Client: The target is a bacterial Dabb family protein: MFIHNVYFWLAIGLDNEAIVAFEEGLESLCQSPPVKSGYYGTPADTHRDVVVNNYSYGMVLIFDDKAGQDAYQVGEVHQCFVAQHMSKWERVVVYDIQTQ

The starting nanobody is: EVQLQASGGGLVQAGGSLRLSCAASGRTSGEMRNAWFRQAPGKEREFVTAIAANSDFKSYTDSVKGRFTISRDNAKNTVYLEMNSLKPEDTAVYYCATFVFDINEEDLSLRAKKYWGQGTQVTVSS

Modelled complex:
């Protein structure tokens, strides 16, 4: 499997309408082909020194393989998400996992 | 640093057309997208359309699909917005923007840099 992990830091001062639209965008990504399973959420209430919990949203997308991730990257749902919401984020970190 | 100069706004009758231009100067590194946003009186700035710099992919908000067209002239470093079949609800200040995602060398994250042009007024009368 190929697991795509994305963490977003959103700009300060976004209104509720902008946040709702961003969450709807994440939901659309999670349900878009060829994503096998997708989840998104906010930081859990955990506070050890090793835990990064200052991001706004995290998203996990599971693909059968890297080819699925490559198709997702050029796909219309992902391209529209970036175009519509890129003004809202300040920082993005990505971790891609190839399962053994 | 990127500097953006938007032009081409004005007063037009409903059903009319306008072409906005956004000339860019300065340099960027990283992945770039060009966009138009608009702000009507008493409303927040909203997304209108965007074009990716390295592809022909274009995105439009639903209310302008089929009426507005974004394009880019790389030789002139200029982005255009052709607006047709204009309606009174299209009345707004239109802003061009460039969004650049660069690697932050200190933490190896992608950071969004946002460059906004001066707005240009579009007024559509009935």
């Amino acid at each position: 499997m190929f697991i795509h992990n994305v963490y977003f830091w959103l700009a300060i001062g976004l209104d509720n309408e902008a946040i709702v639209a961003f969450e709807e965008g994440l939901e659309s990504l999670c349900q878009s082909p060829p994503v096998k399973s997708g989840y998104y959420g906010t930081p859990a209430d955990t506070h050890r020194d090793v835990v990064v919990n200052n991001y706004s949203y995290g998203m996990v997308l599971i693909f059968d393989d890297k080819a699925g991730q490559d198709a997702y990257q050029v796909g219309e749902v992902h391209q529209c998400f970036v175009a519509q919401h890129m003004s809202k984020w300040e920082r993005v970190v990505v971790y891609d996992i190839q399962t053994q | 640093e990127v500097q953006l100069q938007a032009s081409g706004g004005g007063l037009v009758q409903a059903g009319g057309s306008l072409r906005l231009s956004c000339a860019a100067s300065g340099r960027t590194s990283g992945e770039m997208r060009n966009a138009w946003f608009r702000q009507a009186p008493g409303k927040e700035r909203e997304f209108v359309t965007a074009i990716a710099a390295n592809s022909d992919f274009k995105s439009y908000t639903d209310s302008v699909k089929g009426r507005f067209t974004i394009s880019r002239d790389n030789a002139k470093n200029t982005v255009y917005l052709e607006m047709n079949s204009l309606k009174p609800e299209d009345t707004a200040v239109y802003y061009c923007a460039t969004f650049v995602f660069d690697i932050n060398e200190e933490d190896l994250s992608l950071r969004a840099k946002k460059y906004w042009g001066q707005g240009t007024q579009v007024t559509v009368s009935s």

Consultant: Every structure and binding outcome here is a computed prediction, not a measurement.

Client: Numbering sequentially along each chain, what does S55T in the binder's CDR2 do?

Consultant: Predicted binding is essentially unchanged. Neither serine nor threonine makes lasting contact with the target, so the extra methyl group probably has nothing to engage. The starting design remains the incumbent, the best so far.

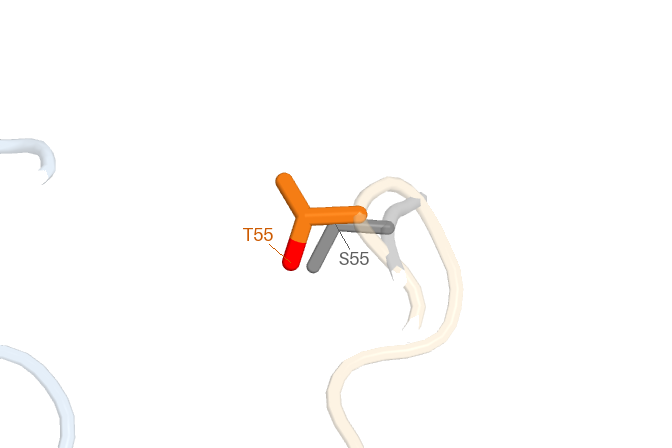
S55T has no target residue near enough to draw; close-ups show the old side chain in gray, the new in orange and target residues in blue. These views use one predicted model apiece and draw its polar contacts as dashes; some don't hold up in repeat predictions, and the text doesn't count them.

Client: What about R33Y/K58T, in CDR1 and CDR2?

Consultant: Predicted binding is much stronger, and this mutant becomes the incumbent. R33 hydrogen-bonds to target Q79 and lies against V82 and M86, whereas Y33 rests on target V82 and A83. An aromatic ring may suit this nonpolar helical patch better than a charge does. Position 58 has no stable contact before or after, but the mutations arrive together, so neither earns sole credit.

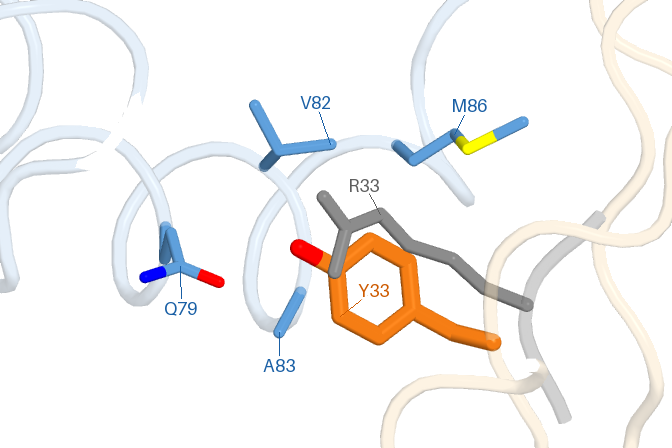
R33Y is shown with target Q79, V82, A83 and M86.

Client: And F57S in CDR2?

Consultant: It is predicted to weaken binding and is set aside. The phenylalanine ring covers target Q79 and C80, while serine only grazes Q79. Binder Y33 also loses contact with target A83. Serine is probably too small to cover this stretch of helix.

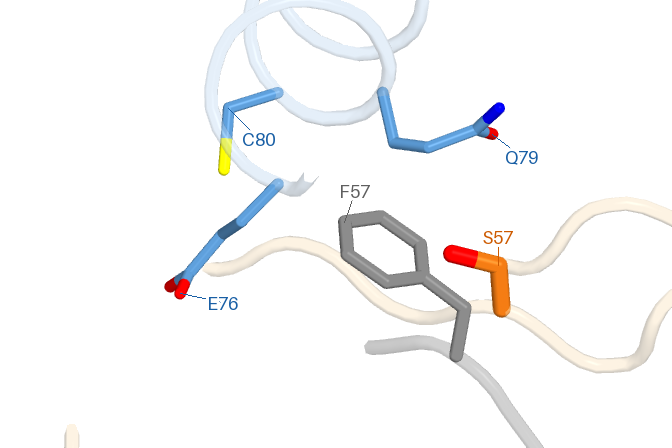
F57S is shown with target E76, Q79 and C80.

Client: How does F57T/F101N, in CDR2 and CDR3, fare?

Consultant: It is a far poorer predicted binder, so the incumbent stays. Beforehand, F57 meets target Q79 and C80, and F101 meets target M86 and W89. The mutant cannot be placed reliably, leaving its contacts unknown. Replacing both rings with small polar groups plausibly strips away important packing, though their shares cannot be separated.

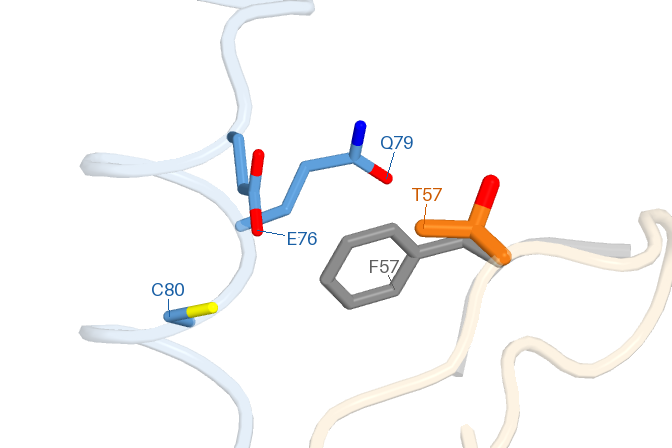
F57T is shown with target E76, Q79 and C80, with the mutant overlaid on the earlier design's pose.

Client: What does A112I in CDR3 do?

Consultant: Predicted affinity increases greatly, making this the incumbent. Alanine touches target M86 and W89 and forms a backbone hydrogen bond with E90; isoleucine retains only the W89 contact. A larger hydrophobic side chain may fit the tryptophan better, but the contacts alone do not explain so large a gain.

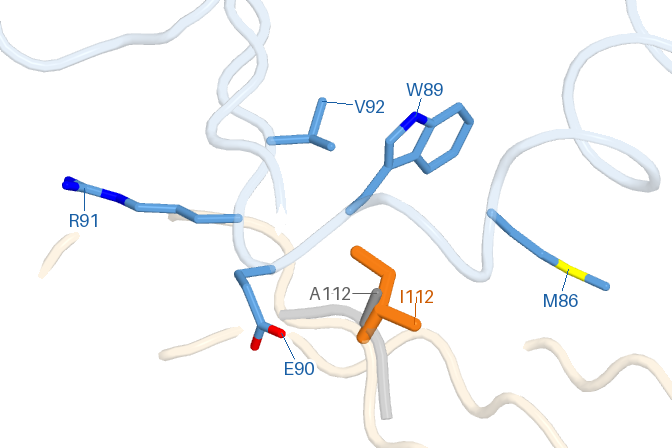
A112I is shown with target M86, W89, E90, R91 and V92.

Client: And F101Y, which adds a hydroxyl to the ring?

Consultant: Predicted binding is weaker, so F101 stays. Phenylalanine spans target V82 and M86 here, while tyrosine keeps only M86. That methionine also gains contact with binder I112 and loses it with Y33. The hydroxyl may be awkward in this nonpolar cluster.

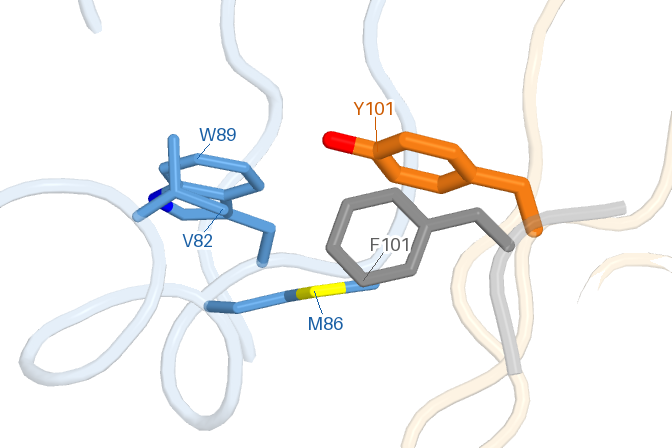
F101Y is shown with target V82, M86 and W89.

Client: What happens with Y33D/S109L, in CDR1 and CDR3?

Consultant: The pair is predicted to be severely damaging and is dropped. The binder adopts a different pose, with D33 hydrogen-bonding to target Q73 in place of tyrosine's contacts with V82, A83 and M86. L109 lies against target R91, as serine does. Losing the ring is a plausible cause, but this mutant does not isolate it.

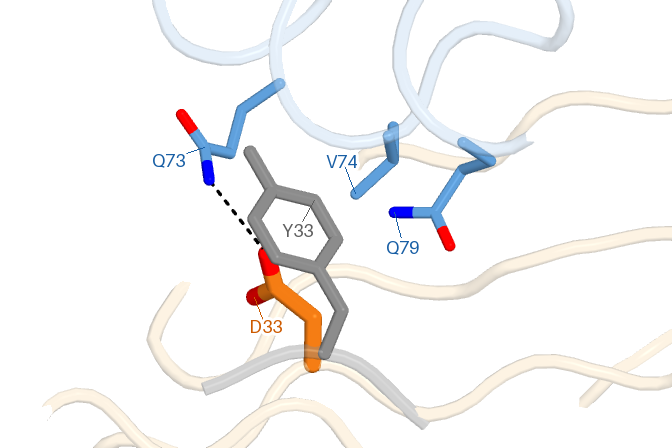
Y33D is shown with target Q73, V74 and Q79, with the old binder overlaid on the new pose.

Client: What about S109I alone?

Consultant: Predicted affinity decreases, and the incumbent holds. Isoleucine keeps serine's contact with target R91 and adds V93. However, R91 loses its salt bridge to binder D107 and its contact with binder R111. The added bulk may disturb the loop's fit along this target strand.

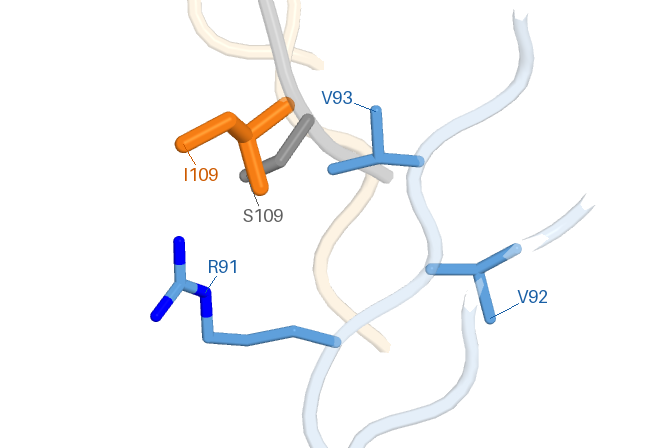
S109I is shown with target R91, V92 and V93.

Client: And L110I, next door in CDR3?

Consultant: It is predicted to strengthen binding and joins the incumbent. Both isomers nestle against target V92 and hydrogen-bond to it backbone to backbone, so the contacts do not explain the difference. Isoleucine's beta branching may favor the extended shape that strand pairing needs.

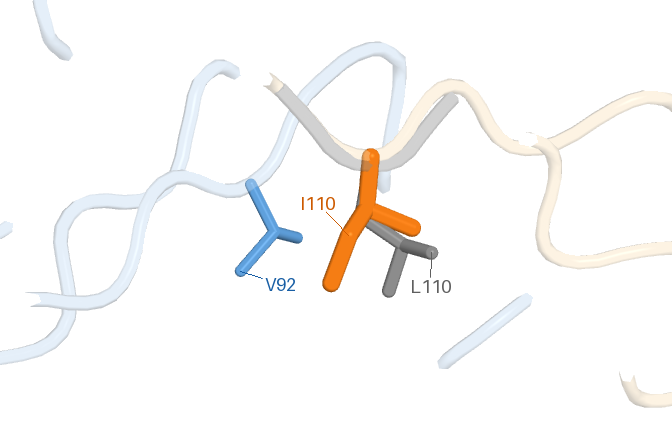
L110I is shown with target V92.

Client: How does F101M compare?

Consultant: It is a poorer predicted binder and is not kept. In this incumbent, F101 reaches target V82, M86 and W89; methionine merely brushes M86. Binder M32 and I112 pick up contact with target M86, and Y33 gains a hydrogen bond to target Q79's backbone, without making up the loss. Taken with F101Y, this suggests the site prefers a ring that is wholly nonpolar.

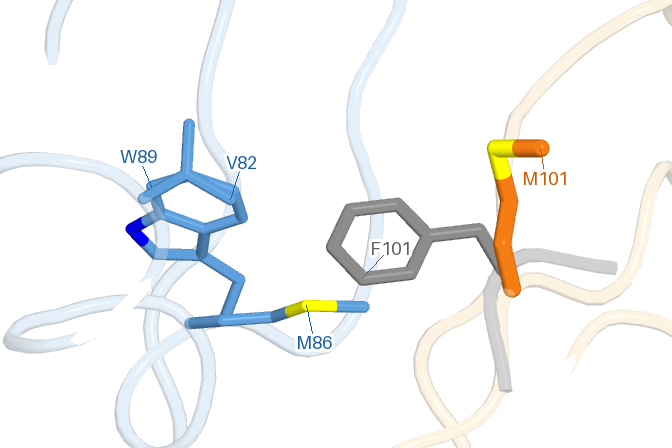
F101M is shown with target V82, M86 and W89.

Client: What does S109T do?

Consultant: It is predicted to be tolerated, with no clear gain, so S109 stays. Contact shifts from target R91 to V93, and binder D107 again loses its salt bridge to R91. That loss alone is therefore unlikely to explain S109I; keeping a small, hydroxyl-bearing side chain may matter more.

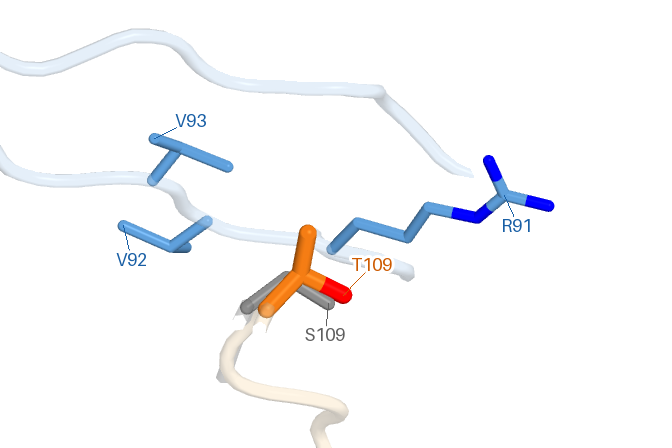
S109T is shown with target R91, V92 and V93.

Client: And S109P?

Consultant: Predicted binding is weaker, leaving the incumbent in place. Where serine touches only target R91, proline meets W9, R91, V92 and V93, and its backbone hydrogen-bonds to R91. Binder M32 and I112 gain contacts too. Yet F101 parts from target V82 and W89, and binder D107's salt bridge disappears. Proline's rigidity may reshape CDR3 at the expense of more useful packing.

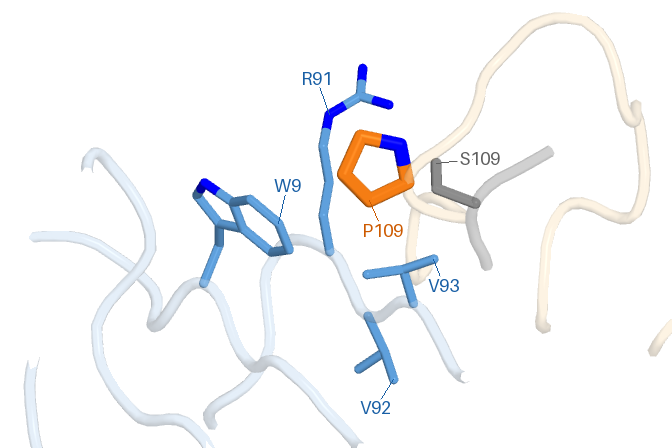
S109P is shown with target W9, R91, V92 and V93.

Client: What about Y33D by itself?

Consultant: Predicted affinity decreases sharply, so Y33 stays. Tyrosine covers target V82 and M86, whereas aspartate keeps only M86, and binder F101 loses target V82 and W89. A short, charged side chain probably suits this nonpolar surface badly, and the tyrosine may also help position F101.

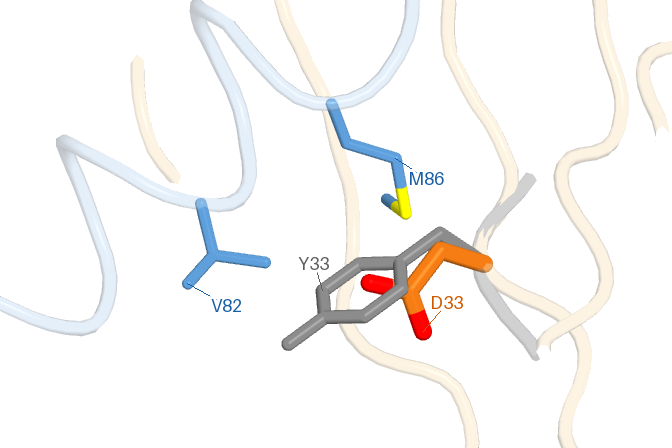
Y33D is shown with target V82 and M86.

Client: How does S59R/R111N, in CDR2 and CDR3, fare?

Consultant: It is predicted to weaken binding and is discarded. R59 preserves serine's contact with target C80 and hydrogen bond to Q84, and adds A83. N111 removes a positive charge beside target R91 but gives up arginine's packing there, only skimming E90 and R91. Binder S109 gains a hydrogen bond to target R91, and I112 a contact with target E90. Crowding at 59 or lost packing at 111 could be responsible.

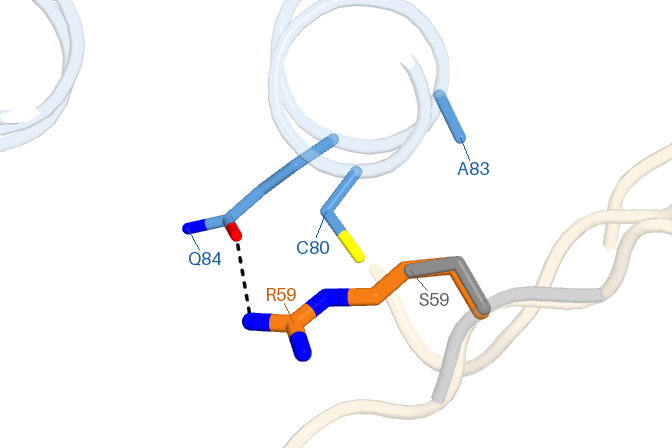
S59R is shown with target C80, A83 and Q84.

Client: And I103W in CDR3?

Consultant: This mutant is a better predicted binder and becomes the incumbent. Neither side chain contacts the target persistently. Elsewhere, target R91 gains packing and a backbone hydrogen bond from binder D107, plus a hydrogen bond from S109, while I110 loses its packing against target V92. Tryptophan may act indirectly, through the loop's shape.

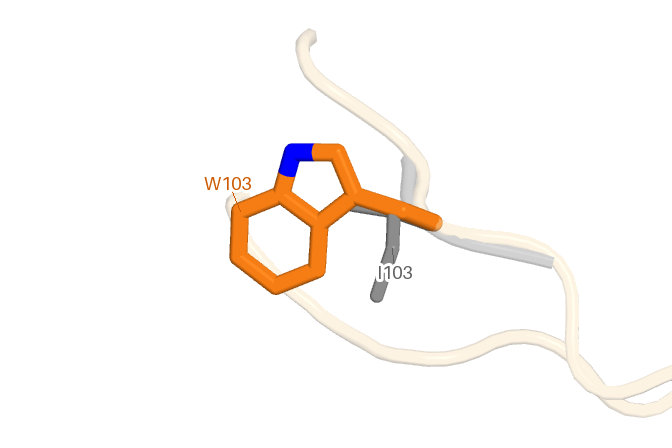
I103W is shown with no target residue near enough to draw.

Client: What about S59D/R111Y?

Consultant: Predicted binding is about the same, so the incumbent stands. D59 keeps serine's contact with target C80 and hydrogen bond to Q84. Y111 lies against target R91 without arginine's like charge, but binder D107 loses its packing and backbone hydrogen bond there. Gains and losses may cancel.

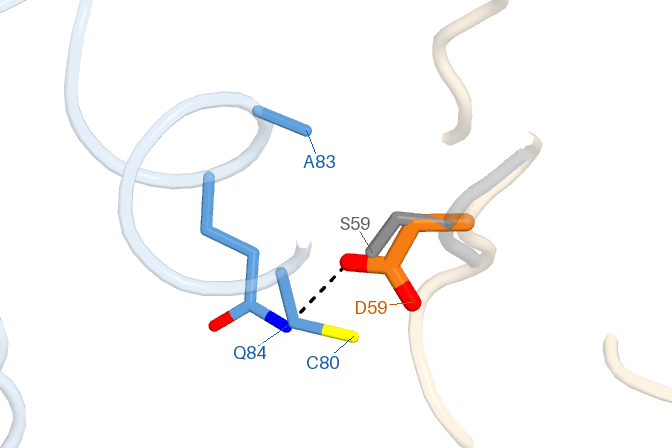
S59D is shown with target C80, A83 and Q84.

Client: What does Y33D do with W103 present?

Consultant: It is again predicted to be damaging, though less severely, and is not adopted. Aspartate retains target M86 but loses V82, as does binder F101. This time F101 keeps target W89, which may soften the penalty.

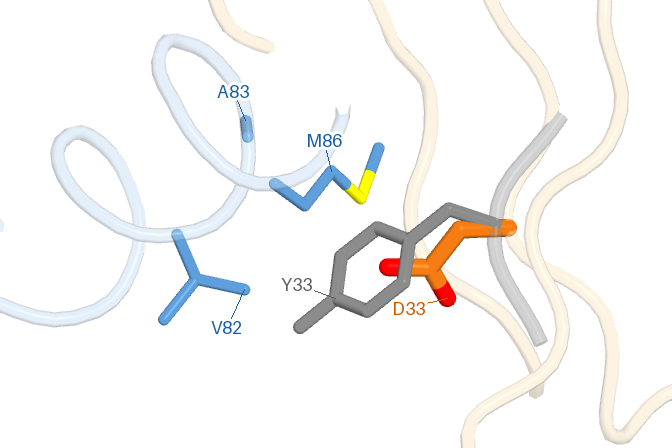
Y33D is shown with target V82, A83 and M86.

Client: And A50D in CDR2?

Consultant: Predicted affinity decreases, so A50 stays. Alanine sits at the fringe of target A83 and M86. Aspartate presses against A83, but binder F47 loses that contact, S59 loses target C80, and D107 loses its backbone hydrogen bond to target R91. A larger, charged group probably crowds this nonpolar spot.

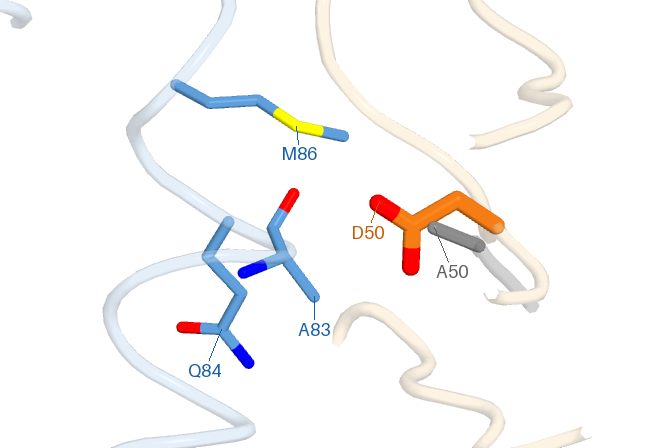
A50D is shown with target A83, Q84 and M86.

Client: Which design is best overall?

Consultant: The incumbent carrying R33Y/K58T/I103W/L110I/A112I is a far better predicted binder than the start, with a confidently modelled interface. Its sequence is: EVQLQASGGGLVQAGGSLRLSCAASGRTSGEMYNAWFRQAPGKEREFVTAIAANSDFTSYTDSVKGRFTISRDNAKNTVYLEMNSLKPEDTAVYYCATFVFDWNEEDLSIRIKKYWGQGTQVTVSS

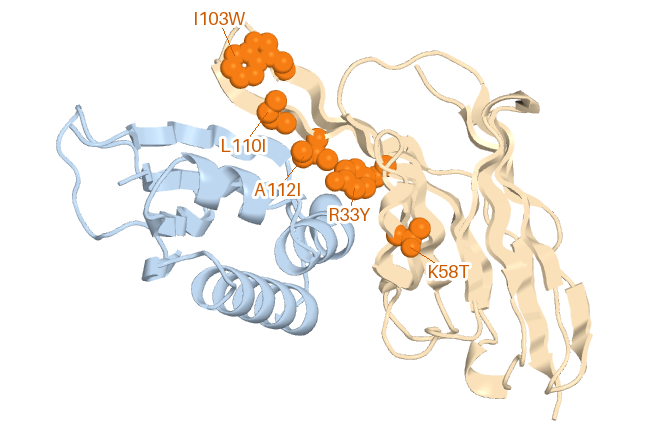
The final complex shows the target in pale blue, the binder in pale orange and side chains that differ from the start as orange spheres.

Client: What does this target want from a binder?

Consultant: The predictions favor aromatic cover over the target's helical face: binder Y33 on V82 and M86, F57 on E76, Q79 and C80, and F101 on V82, M86 and nearby W89. Binder F37, F47 and F99 extend that cover, though no mutant tests them, and S59 hydrogen-bonds to target Q84.

Along the target's strand, they favor isoleucine at binder 110 and 112, whose backbones pair with target V92 and E90. Beside target R91, binder 109 does best as serine or threonine, and a side chain large enough to pack may help at 111. Binder K114, also untested, forms a salt bridge with target E90. Tryptophan is favored at binder 103 despite lacking steady contact.

The predictions argue against aspartate at binder 33 or 50, serine at 57, tyrosine or methionine at 101, and isoleucine or proline at 109. Several poorer mutants gain contacts locally while their neighbors lose them, so judge each mutation by the whole modelled interface.